Stepwise mutation of a minibinder against a MerR family transcriptional regulator

The target was a MerR family transcriptional regulator from an unclassified Amycolatopsis, possibly a single domain of the protein.

Target sequence: MADLGNLDDQDYPAFTTGQAAKMLGVQEAFLRSLDTANLVRPHRSEGGHRRYSRRQLTLVVRLREQLDDGHTLAAAARIIGLQDQLTDTQNQLADAENTITDLRAQLDQR

Starting binder sequence: MLSYREEAKELFRRGFEKRAKEKGHLSKFSEEQVEALADSQWNPYLDLVGDRPVTDEEMERVLDVAVKFLRELVQ

Predicted complex (target, then binder):
């Protein structure tokens, strides 16, 4: 069990630029362009090398898919932001509905 | 004689490919991509644990994370 916590952390910066590029089938230059555009900004190791997290690599895939659909990078980023906002709103709605159900149950038990 | 690290790499690769094949994920990636993904998933962990035998629990946990990540990449 020792040291498995970093493995579970989606934000742990595990992957070099070369590993990420090879895994995703993209060029390293593409990954650097996303960093320059402030869209996917990897952490830096103590040696100054870029390190990407699993969450960041998933975002790269999402951006590439929007580019493959013919969107500009700016539009791709906006679409992904809107998708995330929708998901957040849907989750908030579900939480609110659960709270209403719980409160109704409490009132019924008075 | 192979080190524990080299032996672990082979075990993780075999287990990963079996699980990824069972989930149907292998067909969406080239062999090179699967190899790169597999190699990257446990190397950071193996660097942390040093040259010792990995337990079955460690292997199961590492492979669960790797397969989850593969699944997220294919969506």
């Amino acid at each position: 069990m020792a040291d498995l916590g970093n493995l579970d952390d989606q934000d742990y910066p595990a992957f070099t630029t070369g590993q990420a590029a090879k895994m995703l089938g993209v060029q390293e230059a593409f990954l650097r362009s996303l960093d320059t555009a402030n869209l996917v900004r990897p952490h830096r190791s103590e040696g100054g090398h870029r390190r990407y997290s699993r969450r960041q690599l998933t975002l790269v895939v999402r951006l590439r898919e929007q580019l493959d659909d013919g969107h500009t990078l700016a539009a791709a980023a906006r679409i992904i932001g809107l998708q995330d906002q929708l998901t957040d709103t849907q989750n908030q709605l579900a939480d609110a509905e659960n709270t209403i159900t719980d409160l109704r149950a409490q009132l019924d038990q008075r | 004689m192979l080190s524990y690290r080299e032996e672990a790499k082979e075990l993780f690769r075999r287990g990963f490919e079996k699980r990824a094949k069972e989930k149907g994920h292998l067909s969406k990636f080239s062999e090179e991509q699967v190899e790169a993904l597999a190699d990257s998933q446990w190397n950071p962990y193996l660097d942390l644990v040093g040259d010792r035998p990995v337990t079955d629990e460690e292997m199961e946990r590492v492979l669960d994370v790797a397969v989850k990540f593969l699944r997220e990449l294919v969506q």

All structures and binding effects described here were computed, and none was measured.

Step 1. The binder was mutated from V to Y at position 65, in helix 3, where valine had packed against target L7. When this mutation was introduced, predicted binding weakened, and the parent sequence was kept. The variant could not be placed on the target with confidence, so its contacts were unknown. The aromatic ring may have been too large for the space beside L7.

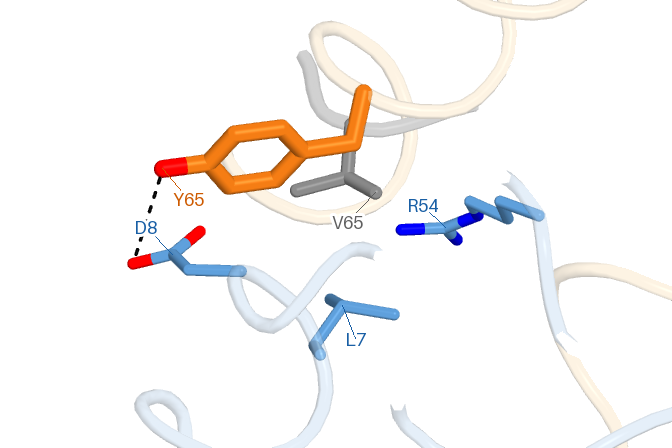
V to Y at position 65 near target L7, D8 and R54, with the old side chain in gray, the new one in orange and target residues in blue. Here and below, any dashes link polar atoms that lie close in one sampled model; the text follows the consensus of the predictions, so the two can differ.

Step 2. The mutation E to M at position 58, in helix 3, replaced a glutamate that only grazed target M1. Its effect on predicted binding was roughly neutral, and it was not retained. Methionine packed against target L4 and binder L48 gained contact with target N6 and L7, while binder A36 lost target M23. These changes may have offset one another.

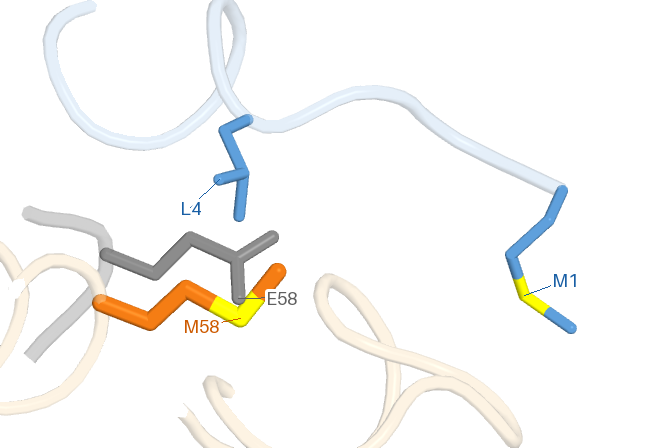
E to M at position 58, with target M1 and L4.

Step 3. In helix 2, N to S at position 43 replaced a residue with no persistent target contact. The model indicated that this strengthened the interface, and the variant became the parent sequence. Serine made no persistent contact either, and binder F69 lost its packing against target M23. The contacts did not explain the gain.

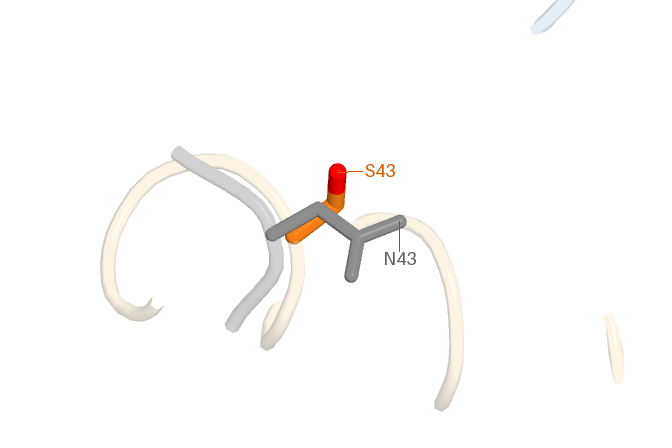
N to S at position 43, with no target residue near enough to be drawn.

Step 4. The mutation P to W at position 44, in helix 2, replaced a proline that rested on target A14. Placed in the parent sequence, it shifted predicted binding favorably and was carried forward. Tryptophan packed against target N6, L7, Y12, A14, F15 and R54. Binder Q33, L48 and F69 gained packing, although Q41 lost a hydrogen bond to target R54 and Y45 lost contact with target L7. The indole probably covered a largely nonpolar patch that proline could not span, and removing proline may also have steadied the helix.

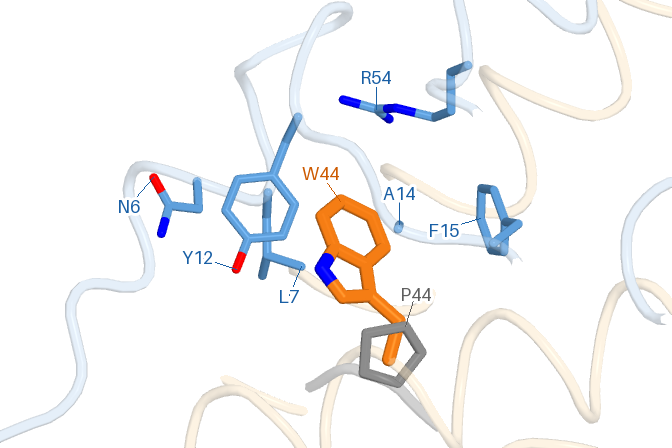
P to W at position 44, with target N6, L7, Y12, A14, F15 and R54.

Step 5. Next came A to V at position 36, in helix 2, where alanine lay against target K22 and M23. What this variant did to predicted binding was to reduce it sharply, and it was discarded. Valine touched the same residues, but binder Q33 lost a hydrogen bond to the backbone of target L24, binder S40 lost target M23, and binder W44 lost target F15. The branched side chain probably pushed the helix away from the target.

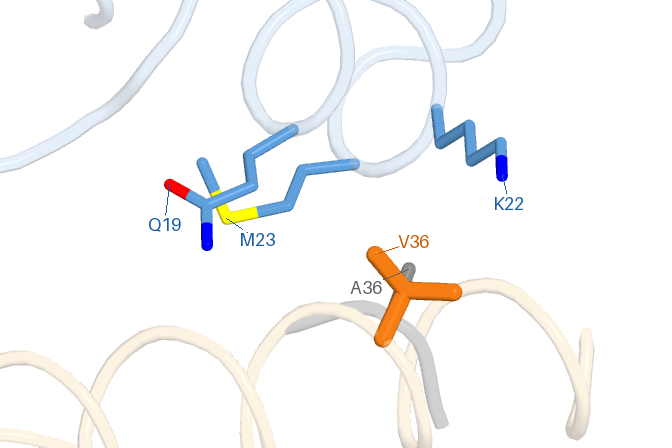
A to V at position 36, with target Q19, K22 and M23.

Step 6. The same alanine, packed on target K22 and M23, was mutated from A to I at position 36. With isoleucine in the binder, predicted binding weakened greatly, and alanine was kept. The contacts with K22 and M23 persisted, but binder Q33 lost its packing on target M23 and its hydrogen bonds to the backbone of target M23 and L24. Both results at this position suggested a close approach with little room for a β-branched side chain.

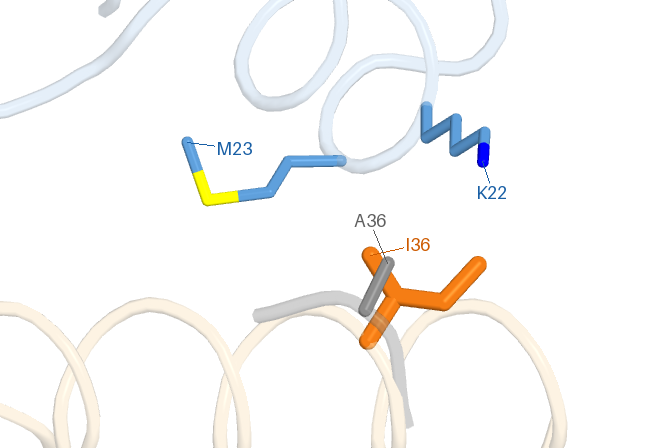
A to I at position 36, with target K22 and M23.

Step 7. The mutation L to Y at position 48, in helix 2, replaced a leucine that packed against target N6, L7 and Y12. The predicted effect on binding was strongly negative, and the parent sequence was unchanged. Tyrosine touched target D3 and N6 and hydrogen-bonded to the D3 backbone, but it no longer packed on L7 or Y12. Binder W44 also lost target F15. The new hydrogen bond apparently could not compensate for the disturbed hydrophobic packing.

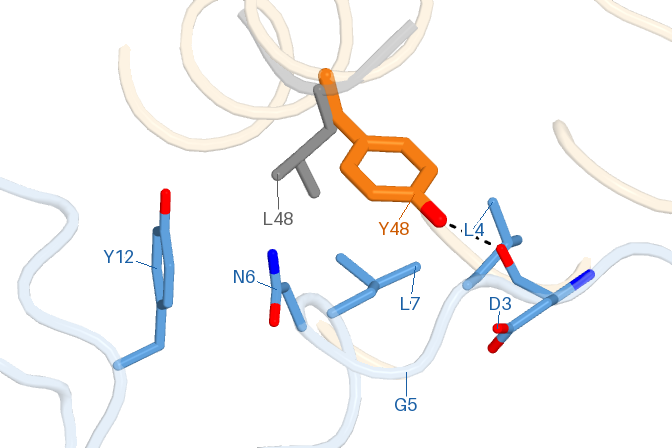
L to Y at position 48, with target residues D3 to L7 and Y12.

Step 8. The leucine contacting target N6, L7 and Y12 was then mutated from L to A at position 48. According to the model, this weakened the interface, and leucine was retained. Alanine only brushed target D3 and L4, and binder E72 lost a hydrogen bond to target Q10. Since neither the smaller nor the larger replacement preserved contact with L7 and Y12, leucine probably suited this site in both size and shape.

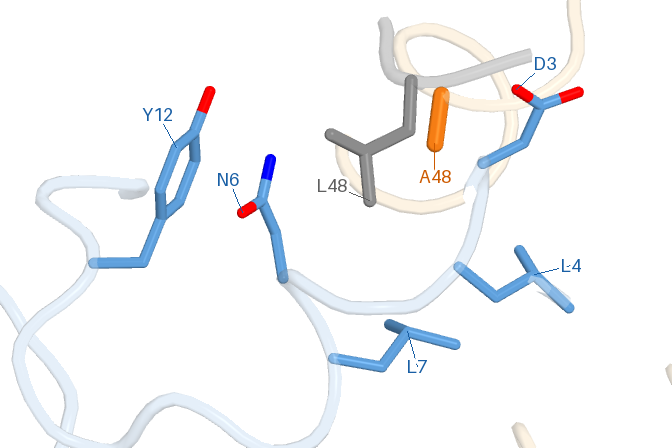
L to A at position 48, with target D3, L4, N6, L7 and Y12.

Step 9. In helix 3, R to K at position 71 replaced an arginine with no lasting target contact. In the parent sequence, this mutation left predicted binding about where it was, and it was not adopted. Lysine also made no lasting contact, consistent with a charge-preserving exchange outside the interface.

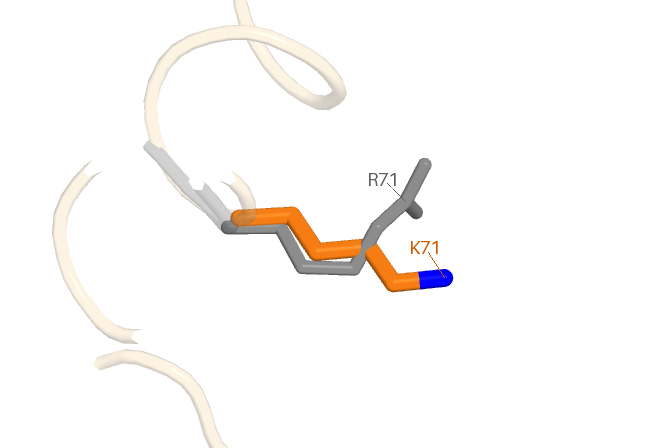
R to K at position 71, with no target residue close enough to be shown.

Step 10. The mutation R to K at position 61 lay in helix 3. Arginine had formed a salt bridge with target D8, hydrogen-bonded to the backbone of target L4, and packed against L4 and L7. The variant did essentially nothing to predicted binding and was set aside. Lysine kept only the salt bridge, while binder F69 regained target M23. A polar interaction with D8 may have mattered more than the other contacts of arginine.

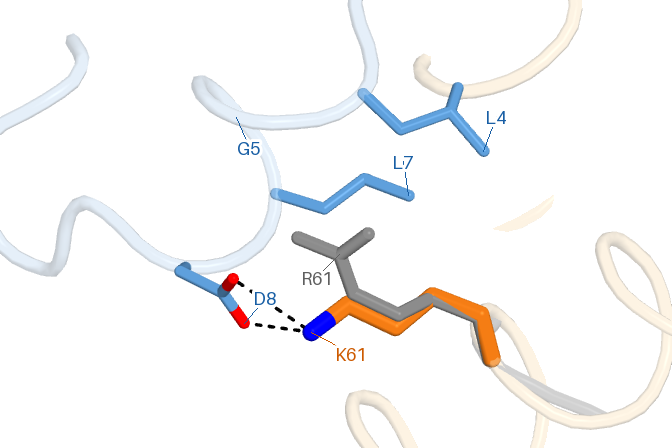
R to K at position 61, with target L4, G5, L7 and D8.

Step 11. The binder was mutated from F to W at position 69, in helix 3, where phenylalanine packed against target F15, R54 and L57. When tryptophan was introduced, predicted binding stayed about the same, so phenylalanine was kept. Tryptophan preserved those contacts, reached target M23, and hydrogen-bonded to target T58 and the R54 backbone. However, binder L73 lost target L24. The site seemed to accept either ring, with the extra contacts bringing no net benefit.

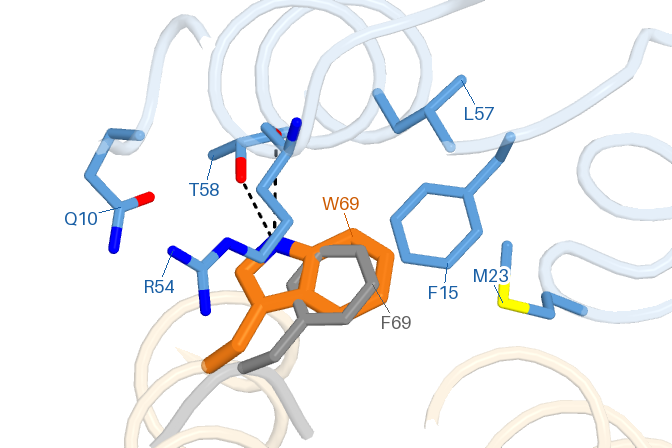
F to W at position 69, with target Q10, F15, M23, R54, L57 and T58.

Step 12. The mutation F to W at position 29 replaced a loop residue that made only slight contact with target M23. Its computed effect on binding was about neutral, and it was not carried forward. Tryptophan packed against target M23 and L24, binder F69 gained target M23, and binder L73 gained target L57. The contacts did not reveal why this added packing failed to help.

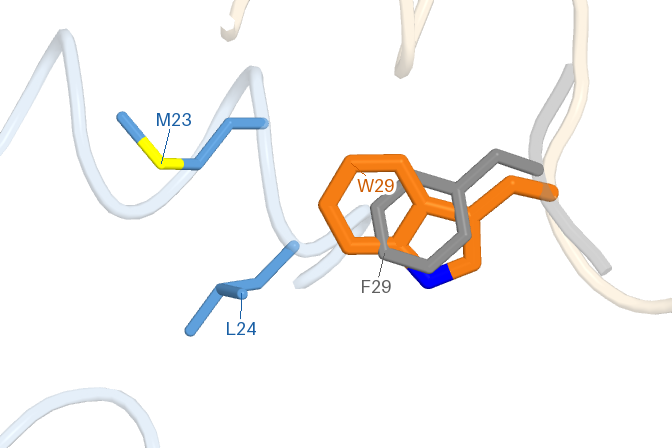
F to W at position 29, with target M23 and L24.

Step 13. Two mutations were combined, W to Y at position 44 and F to D at position 69. The tryptophan had covered target N6, L7, Y12, A14, F15 and R54, and the phenylalanine had touched target F15, R54 and L57. The model indicated a greatly weakened interface, and both mutations were dropped. No reliable arrangement of the complex emerged. Shrinking one ring and placing a carboxylate against mostly nonpolar surface may both have been costly, but their effects could not be separated.

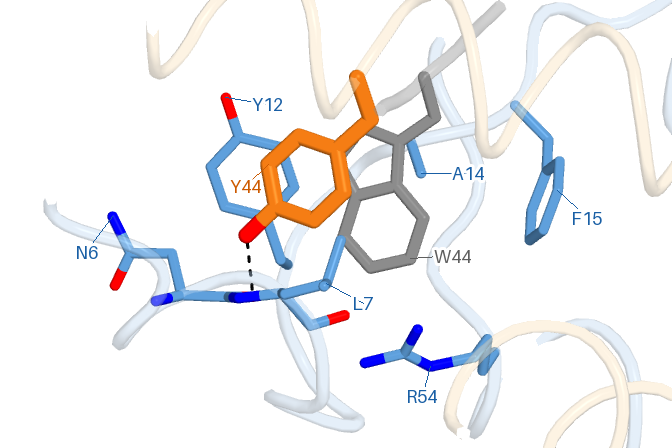
W to Y at position 44, with target N6, L7, Y12, A14, F15 and R54.

Step 14. The mutation Q to F at position 41, in helix 2, was paired with R to K at position 52, in a loop. Glutamine had packed against target F15, and arginine had just reached target A2 and L4. Placed in the parent sequence, the pair shifted predicted binding favorably, and both were retained. Phenylalanine packed on target F15 and R54, lysine hydrogen-bonded to the backbone of target M1, and binder E58 gained a hydrogen bond to the backbone of target A2. Meanwhile, binder V65, F69 and E72 lost contact with target L7, F15 and Q10, respectively. Aromatic packing, a better-held target N-terminus, or both could have accounted for the gain.

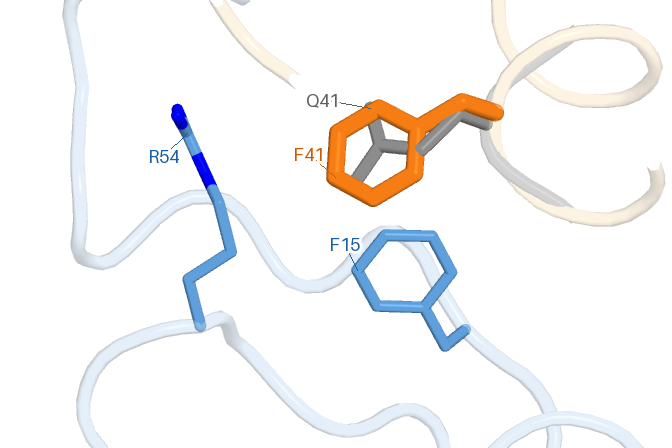
Q to F at position 41, with target F15 and R54.

Step 15. In helix 2, L to A at position 37 replaced a leucine that packed against target M23. Relative to the parent sequence, this variant did little to predicted binding, and it was not kept. Alanine still touched M23, and binder L73 gained contact with target T58. The outer part of the leucine side chain therefore appeared dispensable.

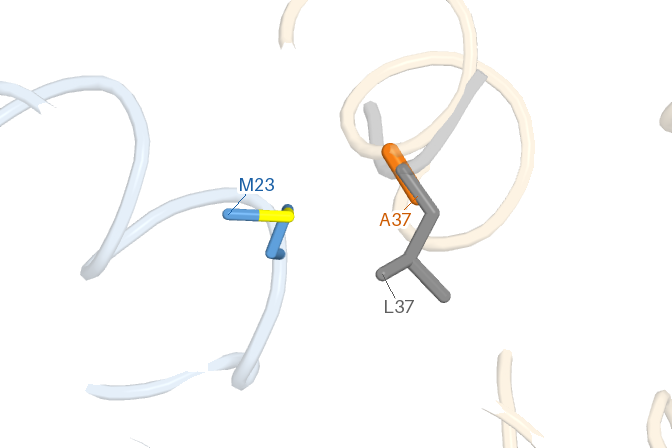
L to A at position 37, with target M23.

Step 16. The mutation S to M at position 43 was made together with R to H at position 61. Serine had grazed target Q19, while arginine had packed on target L4 and L7, hydrogen-bonded to the L4 backbone and formed a salt bridge with target D8. When both were introduced, predicted binding stayed about the same, and neither was adopted. Methionine likewise only grazed Q19. Histidine packed on L4 and L7 and hydrogen-bonded to D8, which again suggested some latitude in how D8 was engaged, although opposing effects of the two mutations could not be excluded.

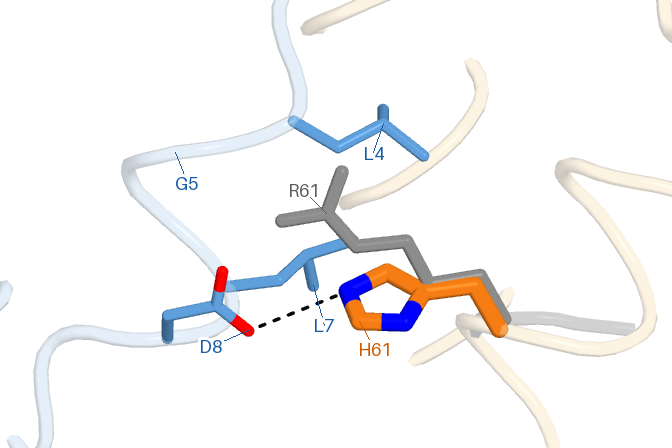
R to H at position 61, with target L4, G5, L7 and D8.

The best design overall was the one from step 14, carrying N to S at position 43, P to W at position 44, Q to F at position 41 and R to K at position 52. Its interface was modelled with confidence, and its predicted binding was far better than that of the starting binder.

Final binder sequence: MLSYREEAKELFRRGFEKRAKEKGHLSKFSEEQVEALADSFWSWYLDLVGDKPVTDEEMERVLDVAVKFLRELVQ

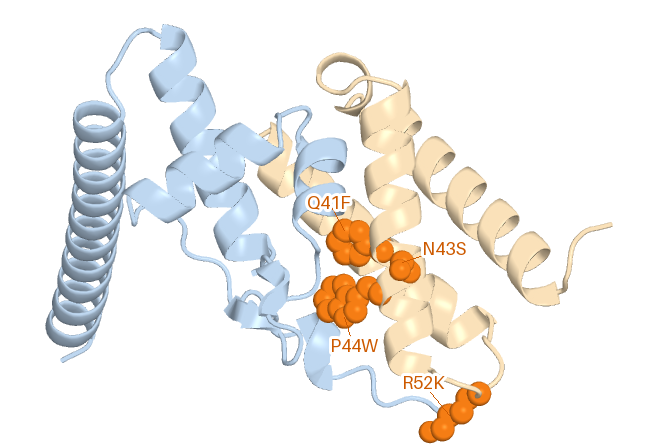
The final complex, with the target in pale blue, the binder in pale orange and the side chains that differ from the start as orange spheres.

For this target, the predictions favored a binder whose helix 2 presented a large aromatic side chain at position 44, with tryptophan covering the surface around target L7, Y12, A14 and F15. Beside it, position 48 needed a mid-sized hydrophobic residue, leucine, against target L7. Position 36 needed to stay small against target K22 and M23, probably so that binder Q33 could reach the backbone of target M23 and L24. Binder F41, on target F15 and R54, and binder K52, at the target N-terminus, were favored as a pair, and serine was preferred to asparagine at position 43 for no evident reason. In helix 3, either phenylalanine or tryptophan suited position 69, against target R54 and L57, and every residue tolerated at position 61 offered a polar partner to target D8.

The predictions argued against β-branched residues at position 36, tyrosine or alanine at position 48, tyrosine at position 65, and the combination of tyrosine at position 44 with aspartate at position 69. Additional contacts alone, as at positions 29 and 69, were not enough to improve predicted binding.